# Designing an antibody Fv against a putative pre-16S rRNA nuclease

The target, from an Ignavibacteria bacterium and possibly one domain of the protein: MGRILGIDFGVKRIGLSLSDPTKTLASPLPTIQNDHKTIEKIINIINQNEVEKIVIGYPVNMNGSKSEICKFVDEFISDLTKKIDIEIIKRDERLTSYIAEQQILESVKSKKKRQDKSLIDQFSARIILQEYLDEIKSNKS

The starting Fv: VH: QVQLQESGAELVRPGASVKLSCKASGYTSTNYKMNWVKQRPGQGLEWIGNIYVANGDANYNQKFKDKATLTVDKSSNTAYIQLSSPTSEDSAVYYCTRKHDGVRYWGQGTTLTVSA VL: DIQLTQSPALMSASPGEKVTMTCSASSSVASVYWYQQKPRSSPKPWIYLTSNLASGVPARFSGSGSGTSYSLTISSMEAEDAATYYCQQGPIIPLTFGGGTKLELK

Predicted structure:
Amino acid sequence: MGRILGIDFGVKRIGLSLSDPTKTLASPLPTIQNDHKTIEKIINIINQNEVEKIVIGYPVNMNGSKSEICKFVDEFISDLTKKIDIEIIKRDERLTSYIAEQQILESVKSKKKRQDKSLIDQFSARIILQEYLDEIKSNKS
Amino acid sequence: QVQLQESGAELVRPGASVKLSCKASGYTSTNYKMNWVKQRPGQGLEWIGNIYVANGDANYNQKFKDKATLTVDKSSNTAYIQLSSPTSEDSAVYYCTRKHDGVRYWGQGTTLTVSA
Amino acid sequence: DIQLTQSPALMSASPGEKVTMTCSASSSVASVYWYQQKPRSSPKPWIYLTSNLASGVPARFSGSGSGTSYSLTISSMEAEDAATYYCQQGPIIPLTFGGGTKLELK
Repeated sequence: MGRILGIDFGVKRIGLSLSDPTKTLASPLPTIQNDHKTIEKIINIINQNEVEKIVIGYPVNMNGSKSEICKFVDEFISDLTKKIDIEIIKRDERLTSYIAEQQILESVKSKKKRQDKSLIDQFSARIILQEYLDEIKSNKS
Repeated sequence: QVQLQESGAELVRPGASVKLSCKASGYTSTNYKMNWVKQRPGQGLEWIGNIYVANGDANYNQKFKDKATLTVDKSSNTAYIQLSSPTSEDSAVYYCTRKHDGVRYWGQGTTLTVSA
Repeated sequence: DIQLTQSPALMSASPGEKVTMTCSASSSVASVYWYQQKPRSSPKPWIYLTSNLASGVPARFSGSGSGTSYSLTISSMEAEDAATYYCQQGPIIPLTFGGGTKLELK
């Protein structure tokens, strides 16, 4: 059984999460820097964890139009899939950062840690993936 | 369910450019790569290249970079392969393929025959 | 580019026999995929990620391997299993395929 990798793309940092093999629960992975090594690092994660699919956030503007970040996500998808043949799902994340901040407020007591951008990225990546996992589980019932 | 419908068989003269099509339908989006694969009679499979349907970015096997041109019409979810200056070595079945939900779907194949 | 060598190129088996065919990669790969192709048909997904059976594939089929050495096994040959089987290294681009193993019913 393959796993699903969740990605919260950013121009500076990439938030990551990974499903269990039963595709039930999303867990965060360490955030990585977005640099010239990004594609190689993601390919290594895919191979090491037998990832069969990626779910990536697609942060359209609240009116539904493409944001500037969506253009970078499309470029990232194109560059990644030039090197590896893997299925990608784009997922609307207009509210994901807000939900991540609320979950951090609820579960992380340290004000200094709540302001840690890598923690925000991890929560966002987990939310993106968990929502997808919940959706596909609901469709199976 | 993903379905890939390829254009019909083609008979062309050497040097006459040809364009084959592959229309995707079913549970699909345009966020995927369409791959093209060549199979000569009685022989194995060769990957030609792929194209990202959402933005038209194509990626080619080095063997085919001067032979094949991949394009896409995003609005109709249709991918194309154009073969330049065909020779008898280009006579083959051409498949389009894509992954969806862990499974690679294949079109039915388009037979291209390049006559003498 | 990663080259895949399938062995044997041609084999035959009687109903009930165990069948094993191999796929060797020129360098280490993360996994392989297997396709079944019958005459006048497109290849069908058969095994993905080395050992996972595609939907509708009989339980008598299995896949295994790692690194540079992979195999497809049929525990007990059935007449319907006569076909050509291709391995594909995956998922590294350029995609490359083995030359095929043609399995005939004896």

The site centres on target residues 77 to 89, which run from a helix through a loop bearing Asp85 into a strand. Target Met1, Asn47 and the charged Glu50, Glu52 and Lys53 lie alongside. Every complex here is modelled, and every outcome is predicted from those models rather than measured.

Binder residues are labelled heavy or light, and unlabelled residues belong to the target. Numbering is sequential along each chain, with no antibody scheme. Each mutant is built on and compared with the incumbent, the best design so far.

## 1. Heavy Asp57→Phe and heavy Asn59→Gln

In CDR-H2, heavy Asp57 hydrogen-bonds to target Ser78, while heavy Asn59 rests against Lys82 and bonds to its backbone. The modelled interaction is essentially unchanged, and the incumbent stays. The glutamine keeps both contacts, and the phenylalanine trades the Ser78 bond for packing against Lys82, perhaps an even exchange.

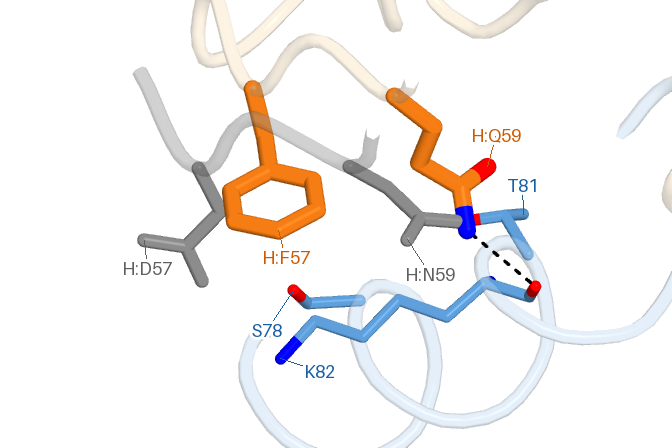
Heavy Asp57→Phe and Asn59→Gln beside target Ser78, Thr81 and Lys82, with old side chains gray, new ones orange and target residues blue. These views use one predicted model apiece and draw its polar contacts as dashes; the text goes by what most predictions agree on, which may be fewer bonds.

## 2. Heavy Gly102→Tyr

This CDR-H3 glycine only grazes target Glu52 and Glu87. By the model, the mutant is less likely to bind. The tyrosine lies against Met1 and Glu52, but heavy Asn59 and heavy Lys99 lose their hydrogen bonds to the target backbone. Making room for the ring may disturb the fit.

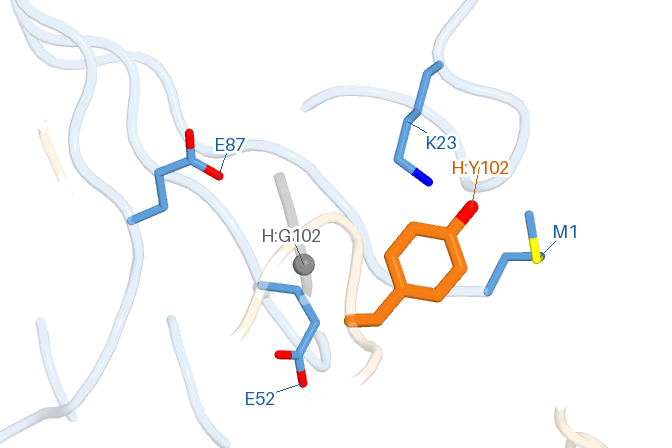
Heavy Gly102→Tyr with target Met1, Lys23, Glu52 and Glu87.

## 3. Light Pro91→Arg and light Ile93→Asp

In CDR-L3, light Pro91 covers target Ile84 and Asp85, and light Ile93 spans Lys82 through Asp85. The modelled interaction weakens. Both positions keep their backbone hydrogen bonds, but the arginine reaches toward Glu50 and Val51, and the aspartate packs against Lys83 alone. Losing nonpolar cover over the target loop is the likely cost.

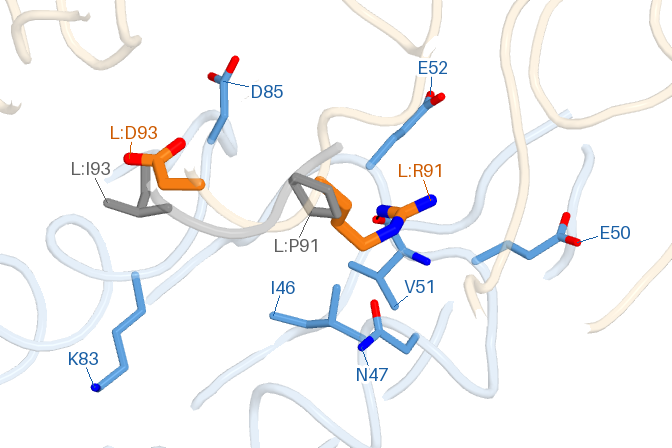
Light Pro91→Arg and Ile93→Asp with target residues including Glu50, Val51, Lys83 and Asp85.

## 4. Light Asn52→Asp

This CDR-L2 asparagine hydrogen-bonds to the backbone of target Met1. Predicted binding gets weaker. That bond survives, but heavy Asn59 and heavy Lys99 lose their bonds to the target backbone. The added negative charge may be unwelcome near Glu50 and Glu52, though no contact shows this.

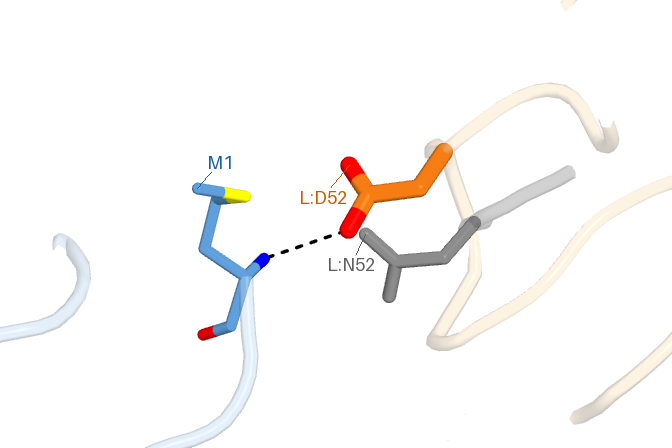
Light Asn52→Asp beside target Met1.

## 5. Heavy Gly102→Val

A branched side chain replaces the CDR-H3 glycine that skims target Glu52 and Glu87. The model makes binding less likely. Valine hardly reaches Gly2 and Glu52, and despite some gains elsewhere, the same two hydrogen bonds vanish as with tyrosine. The loop may need glycine's small size or backbone freedom.

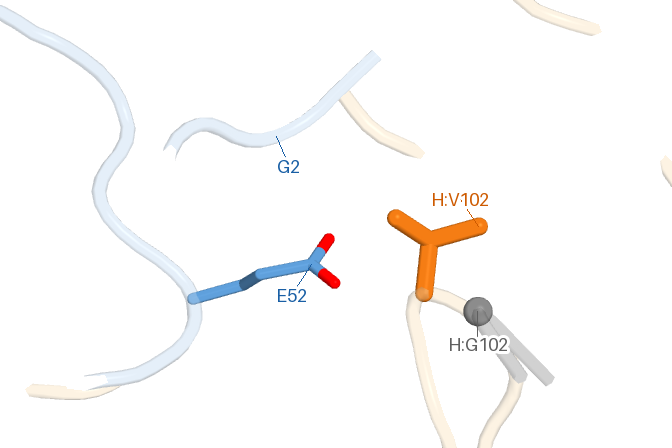
Heavy Gly102→Val near target Gly2 and Glu52, with the old binder laid onto the new pose.

## 6. Heavy Asn31→Asp and heavy Lys99→Leu

Heavy Asn31 in CDR-H1 bonds to the backbone of target Ile88 and touches Lys90. Heavy Lys99 in CDR-H3 forms a salt bridge and a hydrogen bond with Asp85. The modelled interaction gets stronger, and this mutant becomes the incumbent.

The leucine packs against Asp85, while the new aspartate only brushes Glu87, Ile88 and Lys90. Contacts are mostly lost, so they do not explain the gain. Leucine may be cheaper to bury than lysine, but neither mutation is tested alone.

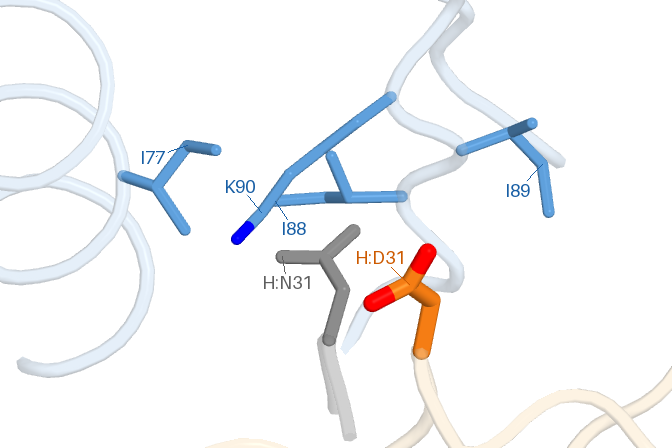
Heavy Asn31→Asp with target Ile77, Ile88, Ile89 and Lys90.

## 7. Heavy Asn59→Tyr and heavy Gly102→His

Heavy Asn59 now bonds to the backbone of target Thr81 and leans on Lys82, while heavy Gly102 grazes Glu52. This pair is less likely to bind, by the model. The histidine gains a hydrogen bond to Glu52, but the tyrosine gives up the Thr81 bond and scarcely meets Lys82. Either that loss or the missing glycine could be responsible.

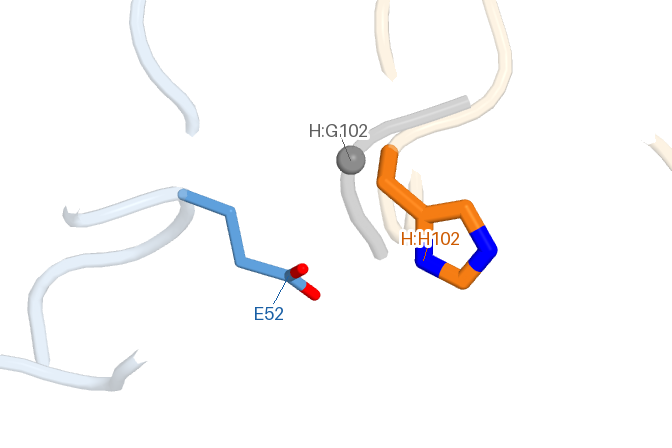
Heavy Gly102→His beside target Glu52.

## 8. Heavy Ala54→Ser

This CDR-H2 alanine has no lasting contact with the target. The mutation strengthens the modelled interaction and is carried forward. Serine makes no lasting contact either, but heavy Lys33 exchanges its Thr81 hydrogen bond for one to the Ile84 backbone and a salt bridge with Asp85. Heavy Tyr52 also regains Ile77. The effect seems indirect, perhaps through how the neighbouring loops settle.

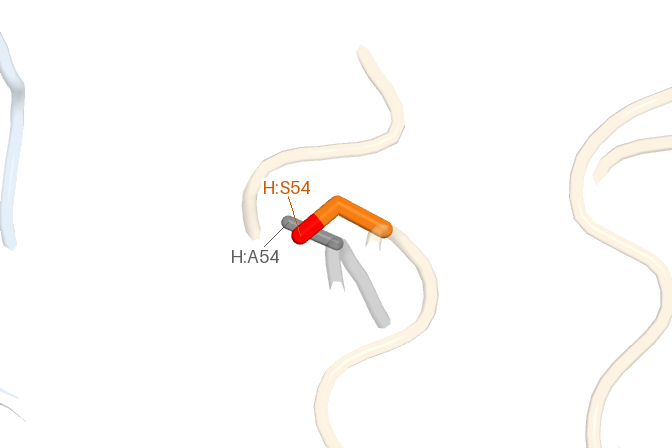
Heavy Ala54→Ser, with no target residue close enough to draw.

## 9. Heavy Asn50→Asp and light Leu49→Ile

Heavy Asn50 in CDR-H2 hydrogen-bonds to target Asp85, and light Leu49 in CDR-L2 skims Met1, Gly2, Glu50 and Glu52. Predicted binding holds about level, so the incumbent stays. The Asp85 bond and the heavy Lys33 salt bridge disappear. In possible compensation, the isoleucine packs against Glu50 and heavy Asp31 pairs with Lys90.

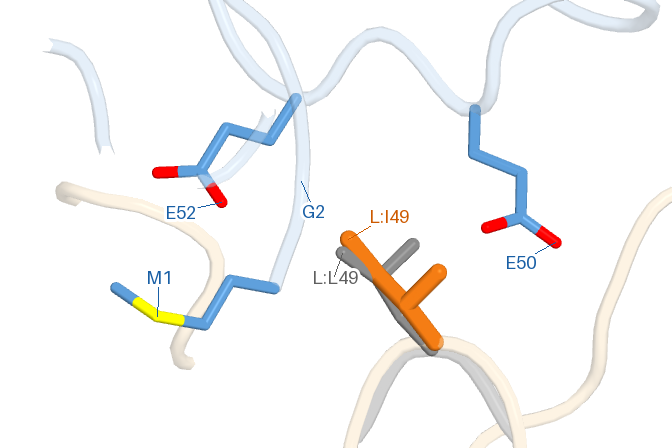
Light Leu49→Ile with target Met1, Gly2, Glu50 and Glu52.

## 10. Heavy Asp101→Asn and heavy Gly102→Lys

In CDR-H3, heavy Asp101 forms a salt bridge with target Lys53 and bonds through its backbone to Glu87, despite their like charges. Heavy Gly102 lies by Glu52. The modelled interaction becomes far weaker. The asparagine keeps neither bond, and the lysine rests on Glu52 close to the positive Lys23. A broken bridge, repulsion and the loss of glycine probably add up.

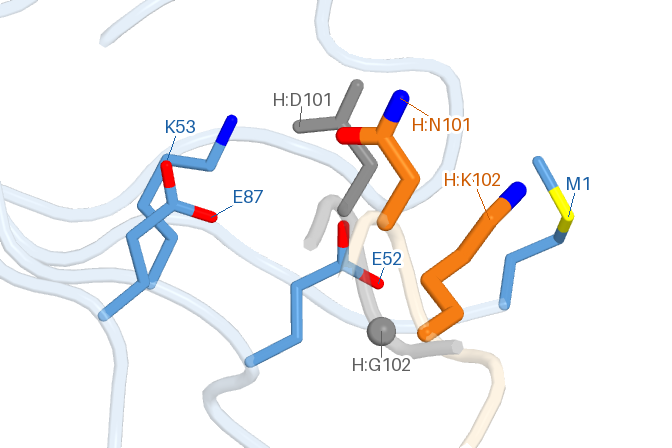
Heavy Asp101→Asn and Gly102→Lys with target Met1, Glu52, Lys53 and Glu87.

## 11. Light Leu49→Pro and light Ile93→Lys

Light Leu49 loosely meets the target's N-terminus, Glu50 and Glu52, while light Ile93 covers Lys82 through Asp85. Binding is far less likely, by the model. No reliable pose emerges, so contacts cannot be read. Proline might distort CDR-L2, and the new lysine might repel Lys82 and Lys83.

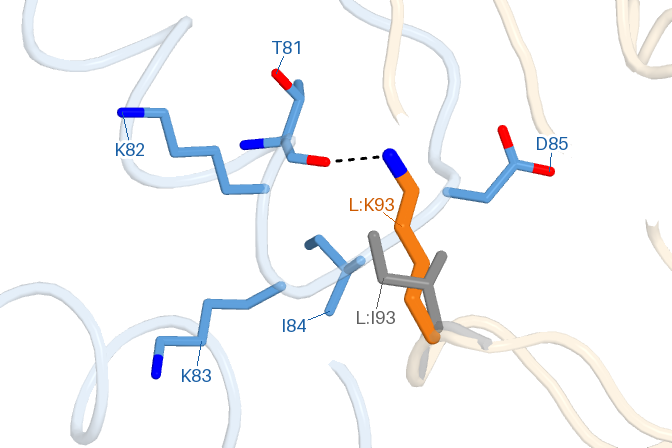
Light Ile93→Lys with target Thr81 through Asp85.

## 12. Heavy Tyr52→Phe and heavy Asp57→Gly

In CDR-H2, heavy Tyr52 lies against target Ile77 and Thr81, and heavy Asp57 bonds to Ser78. The result is a weaker modelled interaction. Phenylalanine retains only Ile77 and glycine loses touch with the target, which likely loosens the hold on the helix.

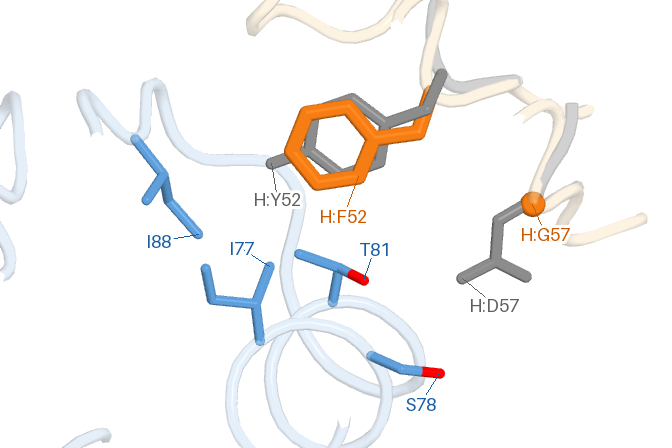
Heavy Tyr52→Phe and Asp57→Gly with target Ile77, Ser78, Thr81 and Ile88.

## 13. Light Ala30→Pro and light Ile93→Val

Light Ala30 in CDR-L1 touches target Asn47, and light Ile93 spans Lys82 through Asp85. The model sees little difference, and the incumbent is kept. Proline still meets Asn47, while valine covers Lys83 through Asp85 and keeps the backbone bond to Lys83. These nonpolar replacements apparently preserve enough of the fit.

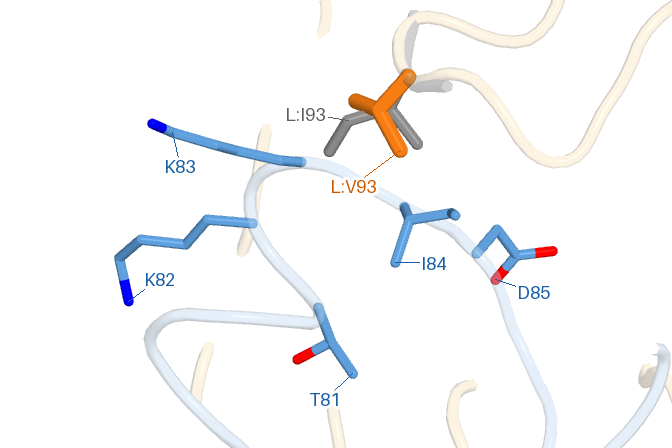
Light Ile93→Val with target Thr81 through Asp85.

## 14. Heavy Arg104→Ser and light Ile93→Val

Heavy Arg104 in CDR-H3 forms a salt bridge with target Asp85, at the end of the stretch that light Ile93 covers. The modelled interaction gets weaker. Serine makes no stable contact, and valine covers only Lys83 and Ile84. Since valine is tolerated in mutant 13, the lost salt bridge is the likelier cause, though it is not isolated.

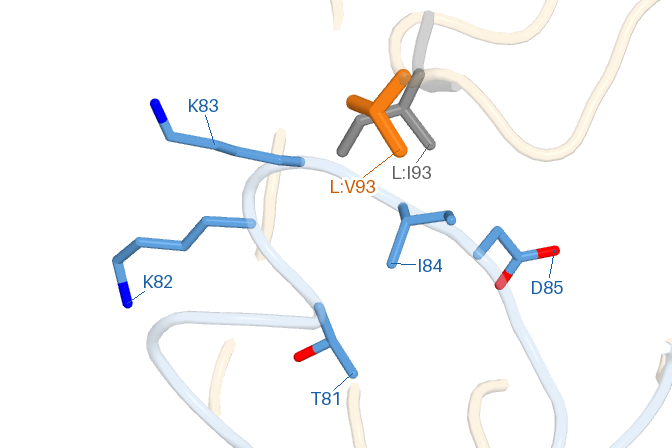
Light Ile93→Val beside target Thr81, Lys82, Lys83, Ile84 and Asp85.

## 15. Heavy Lys33→Asn and heavy Gly102→Leu

Heavy Lys33 in CDR-H1 touches target Thr81, bonds to the Ile84 backbone and pairs with Asp85. Heavy Gly102 grazes Glu52. The model finds this mutant less likely to bind. The asparagine bonds to Asp85 and the leucine meets Glu52, but heavy His100 and heavy Asp101 lose their bonds to Glu87. A disturbed CDR-H3 may outweigh new CDR-H1 contacts with Glu87 and Ile88.

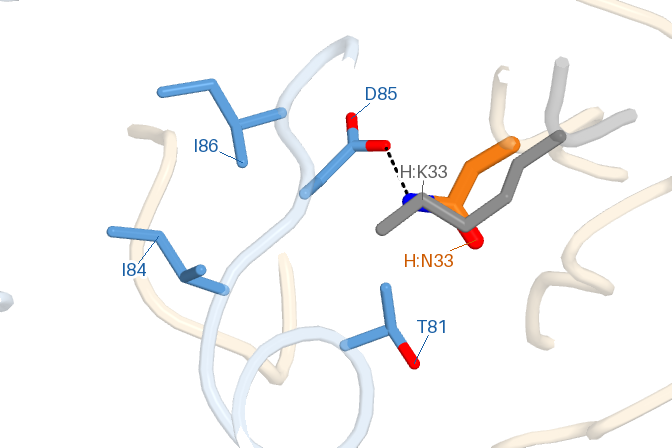
Heavy Lys33→Asn with target Thr81, Ile84, Asp85 and Ile86.

## 16. Heavy Asp101→Ser and light Asn52→Gly

Heavy Asp101 pairs with target Lys53, and light Asn52 bonds to the Met1 backbone. Predicted binding weakens. Serine keeps the backbone bond to Glu87, but the Lys53 and Met1 contacts go, as does the bond from heavy His100 to Glu87. Any of these polar losses could contribute.

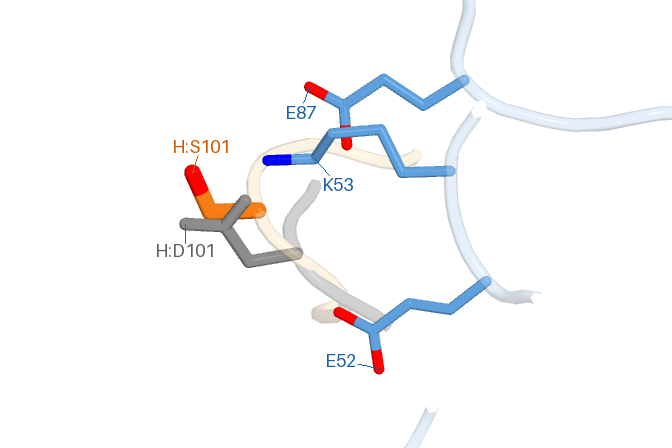
Heavy Asp101→Ser with target Glu52, Lys53 and Glu87.

## 17. Heavy Lys33→Gln and heavy Tyr52→Leu

Heavy Lys33 engages target Thr81, Ile84 and Asp85, while heavy Tyr52 rests on Ile77 and Thr81. The modelled interaction strengthens, making this the new incumbent.

Glutamine keeps the Thr81 packing and the Ile84 backbone bond without the salt bridge, and leucine only brushes the helix. Heavy Thr30 now bonds to Glu87 and packs against it and Ile89. The pair may let CDR-H1 settle closer to the target strand, though their separate effects are unknown.

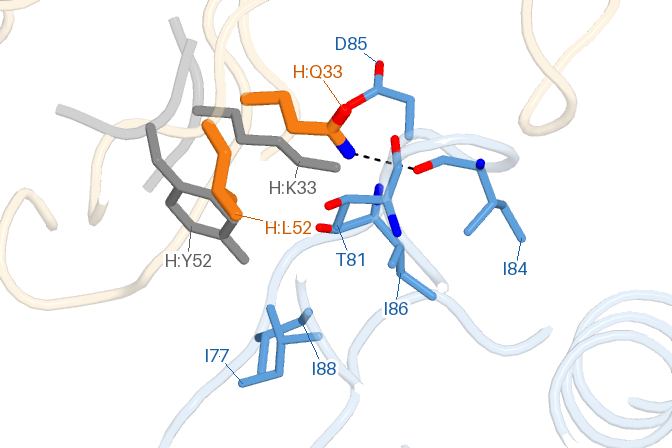
Heavy Lys33→Gln and Tyr52→Leu with target residues including Ile77, Thr81, Ile84 and Asp85.

## The final design

Mutant 17 is the best overall and is predicted to be far more likely to bind than the starting Fv. It carries Asn31→Asp, Lys33→Gln, Tyr52→Leu, Ala54→Ser and Lys99→Leu, all in the heavy chain.

Its sequence: VH: QVQLQESGAELVRPGASVKLSCKASGYTSTDYQMNWVKQRPGQGLEWIGNILVSNGDANYNQKFKDKATLTVDKSSNTAYIQLSSPTSEDSAVYYCTRLHDGVRYWGQGTTLTVSA VL: DIQLTQSPALMSASPGEKVTMTCSASSSVASVYWYQQKPRSSPKPWIYLTSNLASGVPARFSGSGSGTSYSLTISSMEAEDAATYYCQQGPIIPLTFGGGTKLELK

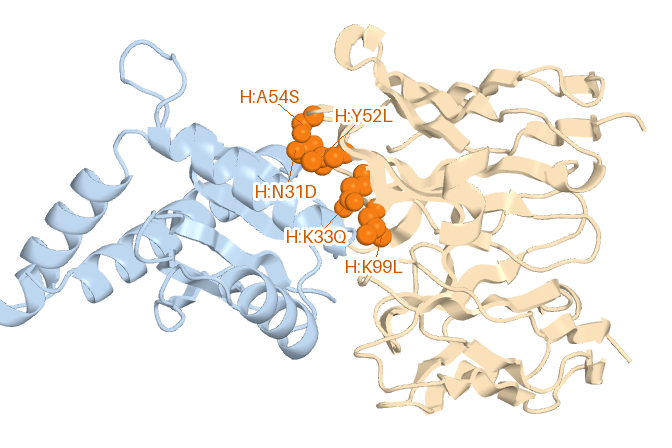
The final complex, with the target pale blue, the binder pale orange and side chains that differ from the start as orange spheres.

## What this target wants from a binder

The predictions favor polar partners for target Asp85 and Glu87, with nonpolar packing alongside. In the final model, Asp85 pairs with heavy Arg104, bonds to heavy Asn35 and lies against heavy Leu99. Glu87 pairs with heavy Arg98 and bonds to heavy Thr30 and heavy His100.

The target's exposed backbone takes hydrogen bonds from the side-chain amides of heavy Gln33 and heavy Asn59, and from the backbones of heavy Asp31, light Pro91 and light Ile93. Those two light positions appear to suit nonpolar side chains. Around the edges, the models favor an acid at heavy 101 for Lys53, a neutral amide at light 52 and serine at heavy 54.

They disfavor replacing heavy Gly102, even when the new side chain adds contacts. Mutants that put charges at light 91 or 93, or remove the salt bridges of heavy Asp101 or heavy Arg104, are also predicted to bind less well, although each of those results comes from paired mutations.